The target is a ubiquitin-like domain-containing protein from Papaver: MSAVTSVGLEDYGTATREQAGFITVKVIYNVDKTEIFFRIRSNVQLCKLMIAYGARKDLDIKYLRFLFNGIVIKPHQTPIKLGMEDGDEIDCMQEVGGGGYAYANHQT

The starting design is a 73-residue minibinder: MLSKKEKLLAIIYHEDIQILDKPGGPPDPFGVVKGRAPEVDFDNPKEYEKFMKLAQEVIKERIEERKKAKKKQ

The site on the target includes a strand running through F37, F38, R39, I40 and R41, a helix carrying C47, K48, I51, A52, A55 and R56, and a following loop with the acidic D58 and D60. All structures and effects on binding here are computed, and only experiments could confirm them. Mutations are always in the binder, and each design is compared with the working design, the best so far. At first that is the starting design, which has no reliable modelled position on the target.

The first design makes L20->I in the binder's strand, where the leucine has no assignable contacts. The computed effect is neutral, and leucine stays. The binder still cannot be placed, so little can be learned about this position yet.

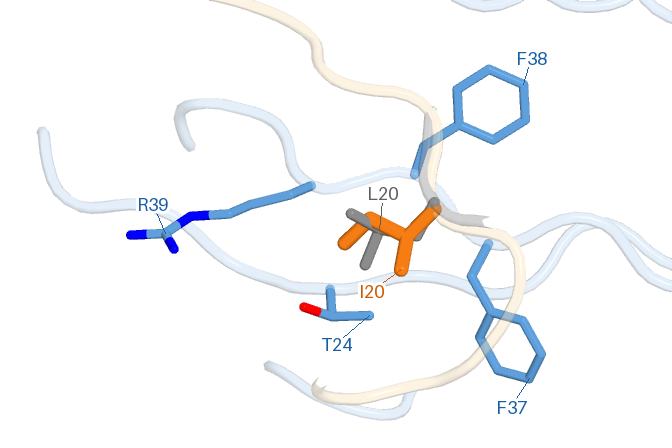
L20->I near target T24, F37, F38 and R39, with the old side chain gray, the new one orange and target residues blue. Each close-up shows one of several predicted models, with close polar atoms joined by dashes; a bond that most other predictions lack is treated as absent in the text.

Next come D16->L in a loop, L20->M in the strand and Q56->M in the second helix, none with a known partner. The set is computed to be unfavorable and is dropped. With the pose still uncertain, no contacts explain why.

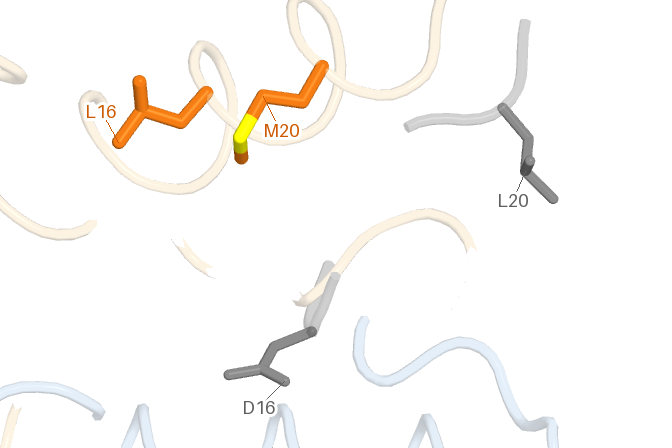
D16->L and L20->M, with the old binder laid onto the new pose and no target residue close enough to draw.

D28->E and F30->D alter two loop residues that likewise lack defined contacts. The prediction is essentially unchanged, and neither is kept. Making this loop more acidic does not settle the binder on the target.

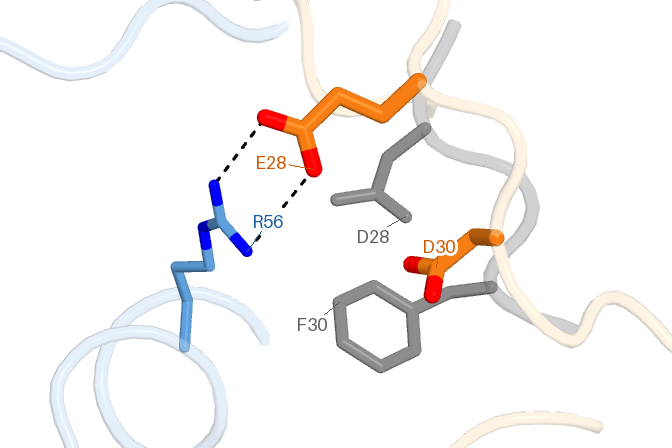
D28->E and F30->D, shown with target R56.

The next design combines Q18->E in the strand with E15->G and D43->N in loops, again with no established contacts beforehand. It is computed to be favorable and becomes the working design. A defined pose now appears. Binder E18 forms a backbone hydrogen bond and a salt bridge with target R39, binder N43 hydrogen-bonds to target Q45, and binder G15 grazes target F22 and R41. Pairing between the two strands plausibly sets the binder's register, though no single mutation can be credited.

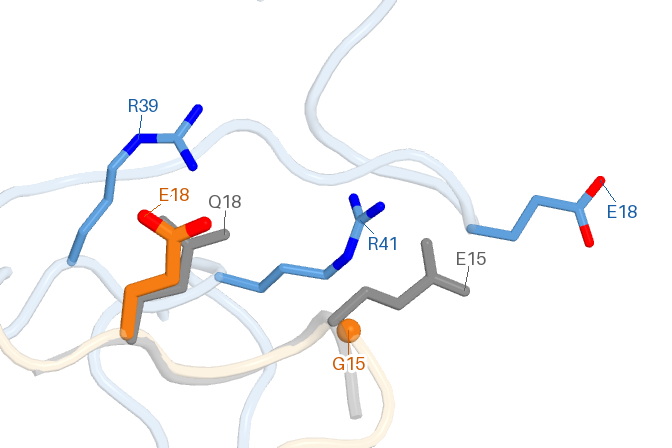
Q18->E and E15->G, with the target's own E18, R39 and R41.

Y13->F changes a first-helix residue resting on target A52, and I17->M a strand residue lying against target F38, I40 and L49. The computed effect is favorable, so both are carried forward. F13 keeps the A52 contact, while M17 retains its predecessor's partners and adds target K48. Flexible methionine may fit better between the target's strand and helix, or removing the tyrosine hydroxyl may suit the nonpolar surface.

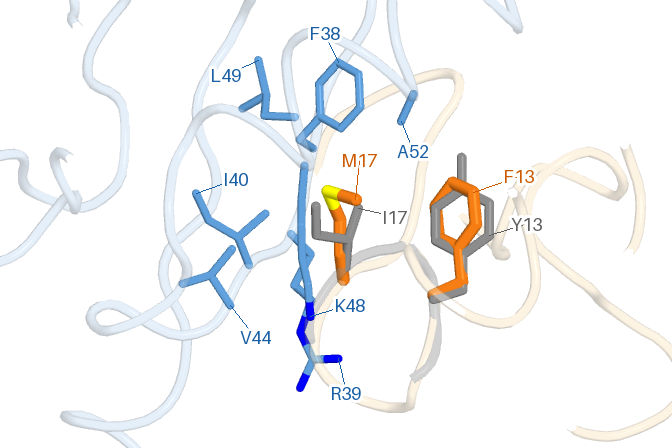
I17->M and Y13->F among target F38, R39, I40, V44, K48, L49 and A52.

In the binder's second helix, F51->D and A55->S replace residues that both touch target I51. This pair is computed to be strongly unfavorable and is discarded. The binder loses its defined pose. A charge and a hydroxyl are probably poor partners for isoleucine, since covering polar groups strips away water without replacing its hydrogen bonds.

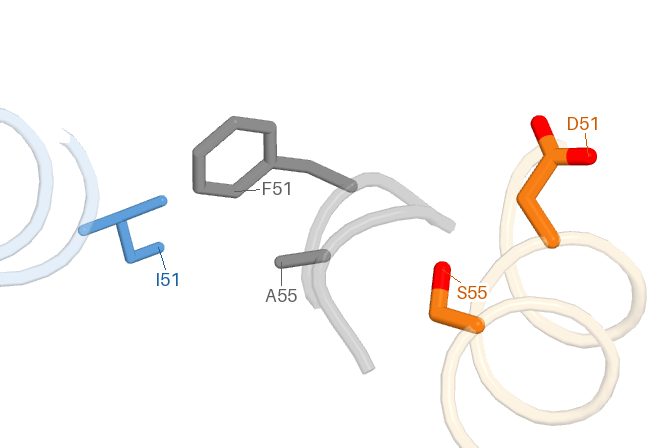
A55->S and F51->D beside target I51, with the variant laid onto the earlier design's pose.

Now consider D16->N, E18->R and F30->Y. Binder D16 pairs with the backbone of target R41, touches V44 and forms a salt bridge to K48. Binder E18 pairs with target R39, and F30 lies against target A55 and R56. The combination is computed to be unfavorable and is not kept. The backbone bonds survive and Y30 adds a hydrogen bond to the target A55 backbone, but the salt bridges to K48 and R39 disappear. Removing acids and adding arginine opposite a basic surface may be the cost, although the effects cannot be separated.

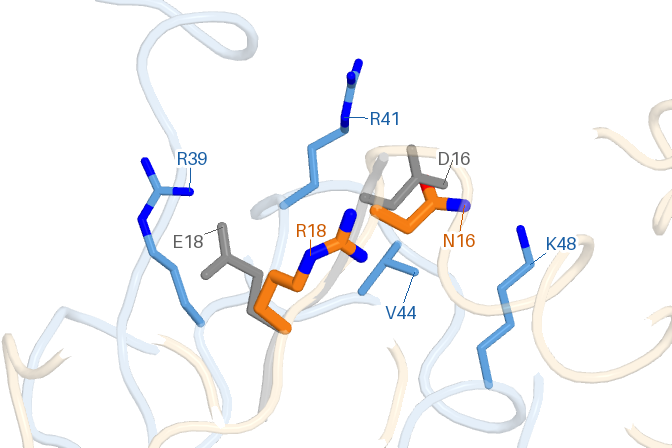
D16->N and E18->R with target R39, R41, V44 and K48.

I12->L, F51->V and K71->A all fall in helices. Binder I12 contacts target K48, I51 and A52, binder F51 meets target I51, and K71 has no lasting partner. The prediction is favorable, and all three enter the working design. L12 and V51 keep the same partners, and A71 stays out of contact. Elsewhere, binder M52 reaches target I61 and binder I59 reaches target D58, while binder L8 and A55 lose their packing against target I51. This suggests a small resettling of the helices, of uncertain origin.

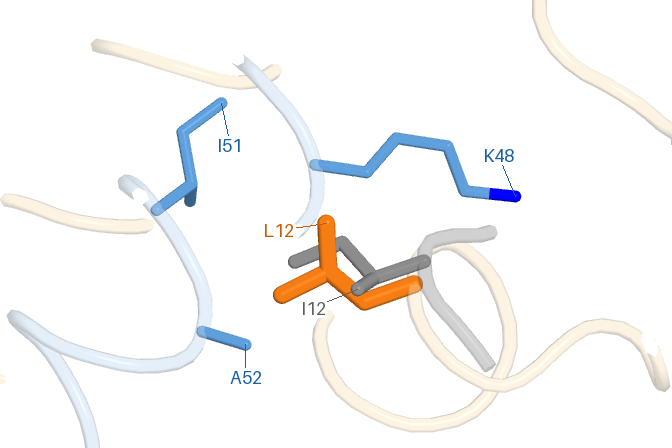
I12->L against target K48, I51 and A52.

Another design makes E18->V, Y48->A and I59->D. E18 pairs with target R39, and in the second helix Y48 covers target C47 while I59 lies across target G54, A55 and D58. The computed result is very unfavorable, and the working design stands. V18 keeps only the backbone bond, A48 loses contact, and D59 sits close to the like-charged target D60. Binder R62 also loses its hydrogen bond to the target A55 backbone, though M17 gains target A52. Repulsion and lost packing probably both contribute.

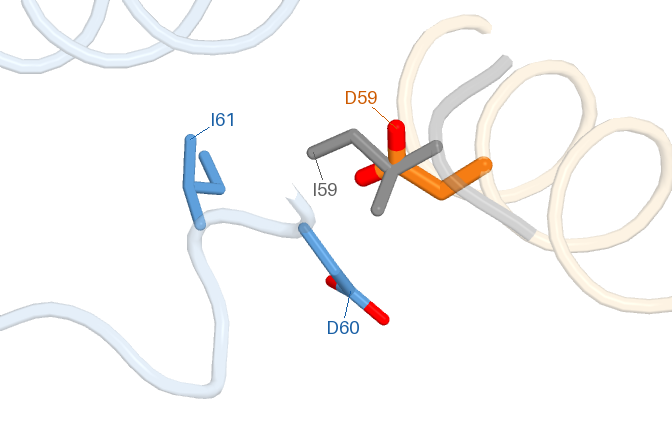
I59->D near target D60 and I61, with the old binder laid onto the new pose.

F30->A, alone, removes the loop's ring from target A55 and R56. It is computed to be unfavorable, so phenylalanine stays. Alanine makes no persistent contact, and binder I19 loses target R56. New contacts from binder L20 to target R39 and from binder D21 to target R56 do not make up the difference. The ring likely provides a broad packing surface that a methyl group cannot.

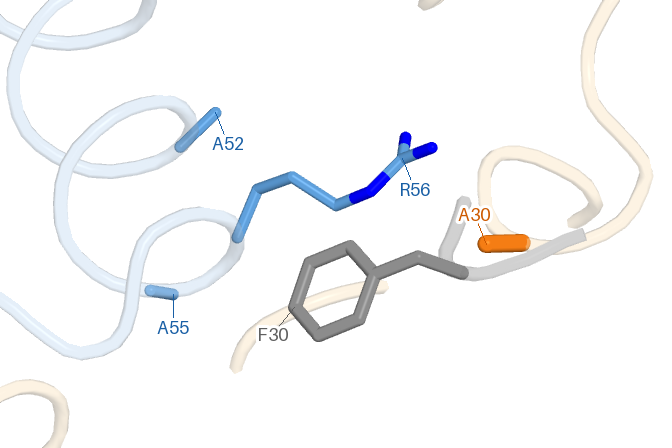
F30->A with target A52, A55 and R56.

D21->L changes a loop residue that only brushes target F37 and R56. The mutation is computed to be favorable and is adopted. L21 itself just skims F37, but its neighbor L20 now rests against target R39. The benefit may be indirect, through the seating of the binder's strand, since the leucine's own contacts explain little.

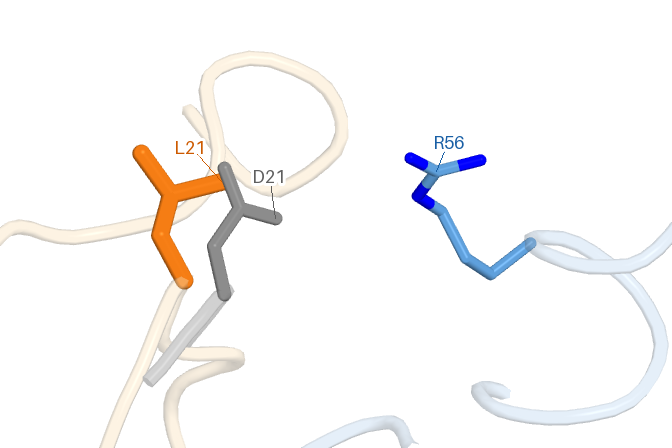
D21->L near target R56.

M17->K, I19->M and F42->Y come together. Binder M17 nestles among target F38, I40, K48 and L49, I19 touches target F38, and the loop residue F42 lies on target C47 and K48. The prediction is strongly unfavorable, and the set is rejected. No dependable pose remains. Lysine in a largely hydrophobic pocket beside target K48 is the likeliest cause, but the other mutations may contribute.

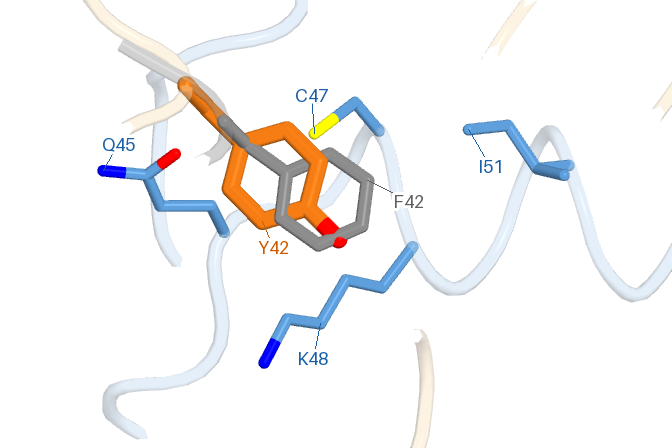
F42->Y with target Q45, C47, K48 and I51.

I59->N replaces an isoleucine that now contacts target A55, D58 and L59. The computed effect is unfavorable, and isoleucine is retained. N59 touches and hydrogen-bonds to target D60 but gives up the earlier partners. A new hydrogen bond, which must compete with water, apparently does not repay the lost nonpolar packing.

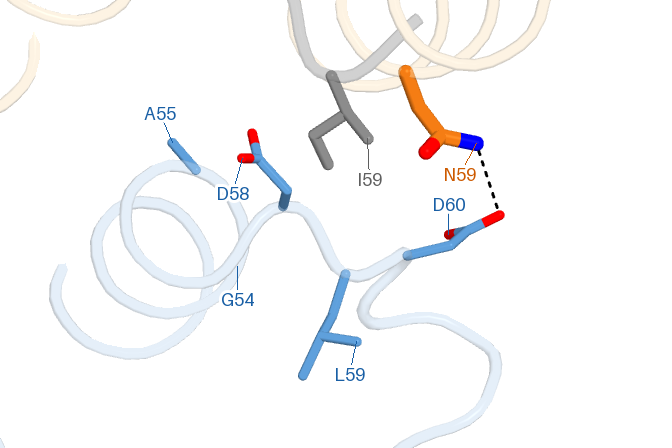
I59->N among target G54, A55, D58, L59 and D60.

I19->Y enlarges a strand residue that touches target F38. The design is computed to be about equivalent, so I19 remains. Tyrosine keeps F38, reaches target A52 and R56, and hydrogen-bonds to the A52 backbone. Extra contacts need not improve predicted binding, perhaps because accommodating a larger, partly polar group has its own cost.

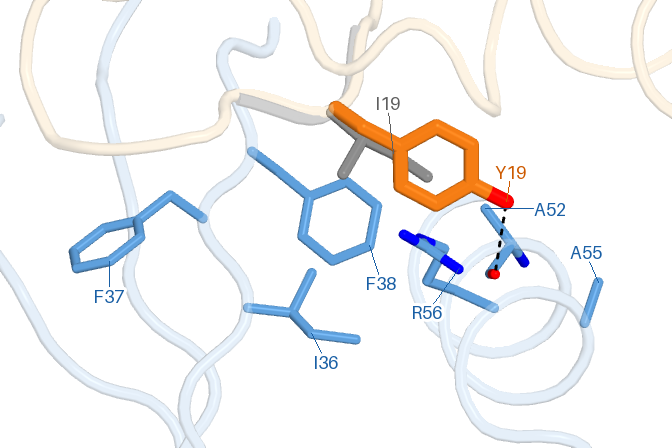
I19->Y with target I36, F37, F38, A52, A55 and R56.

E18->Y replaces the glutamate that meets target R39 through a backbone bond, packing and a salt bridge. The prediction hardly moves, and E18 stays. Tyrosine loses the salt bridge but keeps the backbone bond and lies against target F22 and R39. The charge pair therefore seems replaceable, at least when aromatic packing takes its place.

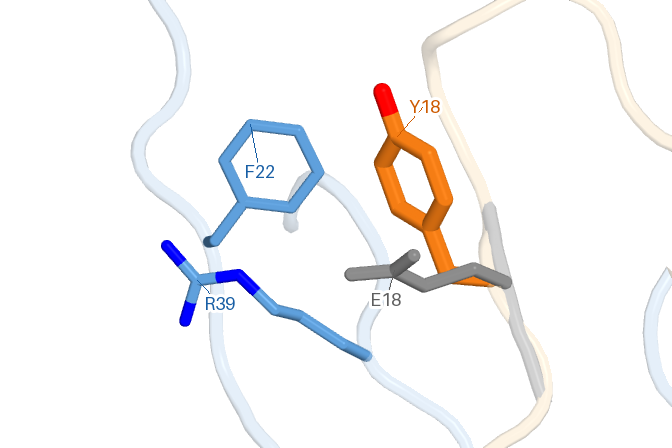
E18->Y beside target F22 and R39.

D16->E and L20->I sit at either end of the paired segment. D16 has a backbone bond to target R41, packing with R41 and V44, and a salt bridge to K48. L20 has a backbone bond to target F37 and touches F37 and R39. Together the mutations are computed to be favorable, and both join the working design. All these contacts persist except the K48 salt bridge, so the contacts do not explain the gain. Beta-branched isoleucine may help hold the strand in shape. L20->I alone was neutral earlier, but in a binder without a defined pose.

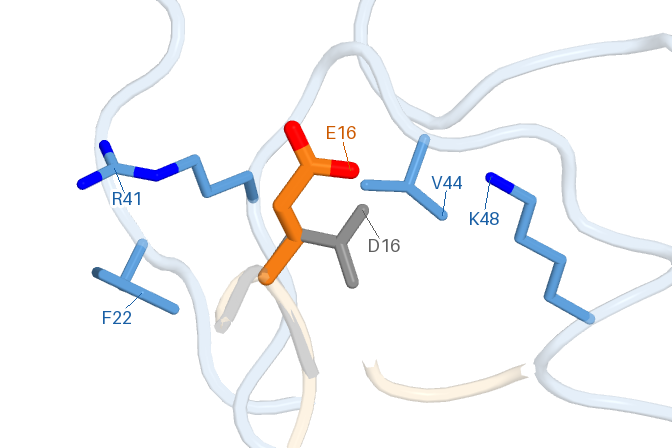
D16->E with target F22, R41, V44 and K48.

L8->I alters a first-helix residue at the fringe of target I51 and A55. It is computed to be unfavorable and is not taken up. I8 makes no stable contact, and binder Q56 loses its packing against target D60. Beta branching suits helices less well than strands, so the mutation may disturb how the binder's helices sit.

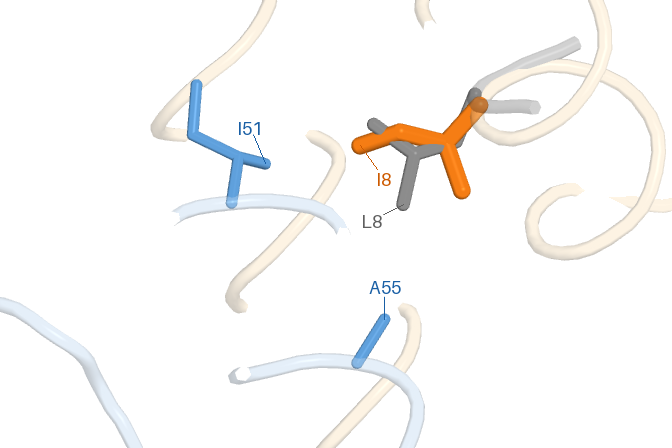
L8->I near target I51 and A55.

D28->L, R62->K and R66->H each change a charged residue. The loop residue D28 forms a salt bridge with target R56. In the second helix, R62 and R66 each form one with target D58, and R62 also bonds to the target A55 backbone while lying near the like-charged R56. The computed outcome is strongly unfavorable, and none is kept. K62 preserves its bonds, but L28 and H66 lose their salt bridges and scarcely reach the target. Binder E18 and I20 also lose packing with target R39, as does F30 with target A55. The lost charge pairs are a plausible cause, though neither is tested alone.

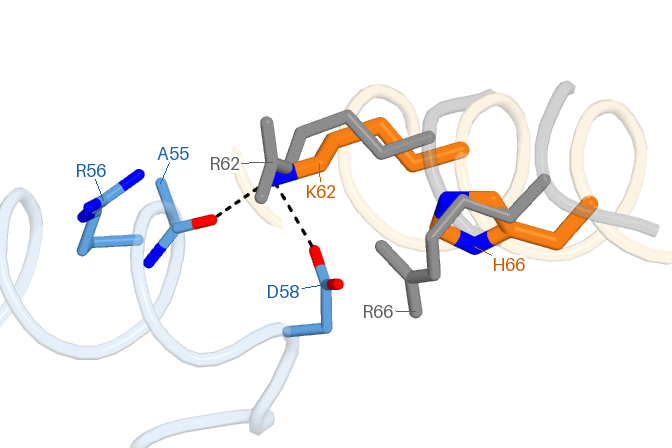
R62->K and R66->H with target A55, R56 and D58.

I19->M and I59->G replace isoleucines that contact, respectively, target F38 and target G54, A55, D58 and L59. The pair is computed to be unfavorable and is set aside. M19 spreads over target I36, F38, A52 and R56, whereas G59 loses contact and binder Q56 lets go of target D60. Glycine is the likelier culprit, since it removes packing and tends to destabilize a helix.

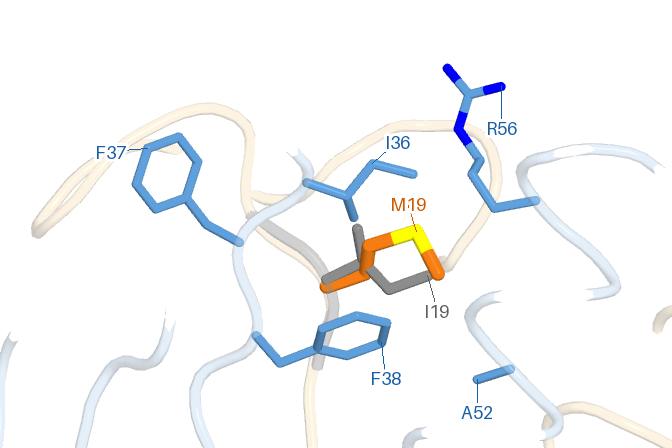
I19->M among target I36, F37, F38, A52 and R56.

The best design overall carries I12->L, Y13->F, E15->G, D16->E, I17->M, Q18->E, L20->I, D21->L, D43->N, F51->V and K71->A. It is computed to be far more favorable than the start, with a confidently modelled interface.

Its sequence is: MLSKKEKLLAILFHGEMEIILKPGGPPDPFGVVKGRAPEVDFNNPKEYEKVMKLAQEVIKERIEERKKAKAKQ

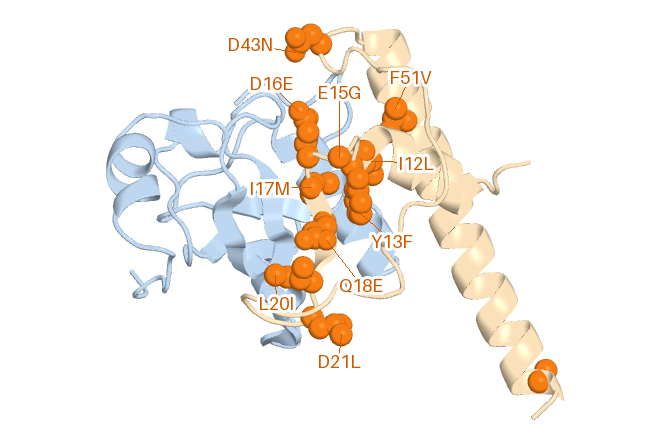
The final complex, with the target pale blue, the binder pale orange and side chains that differ from the start as orange spheres.

For this target, the predictions favor a binder whose positions 16, 18 and 20 pair with the backbone of target R41, R39 and F37. Side chains there have some freedom: glutamate or tyrosine serves at 18, and position 16 can do without its salt bridge. Beside this pairing they favor a hydrophobic face, with binder M17 between the target's strand and helix, I19 on target F38, and L12, F13, F42, Y48 and V51 along the target helix. Single mutations most clearly support an aromatic ring at binder position 30, a nonpolar side chain such as isoleucine at 59, and leucine at 8 and 21.

Around that face, the predictions favor complementary charges, with an acid at binder position 28 facing target R56 and basic residues at 62 and 66 facing target D58, although this evidence comes from combined mutations. They argue against shrinking positions 30 and 59 or making 59 polar. The designs that put a charge at binder position 17, 51 or 59, each alongside other mutations, are all computed to be strongly unfavorable, so these positions are best kept hydrophobic.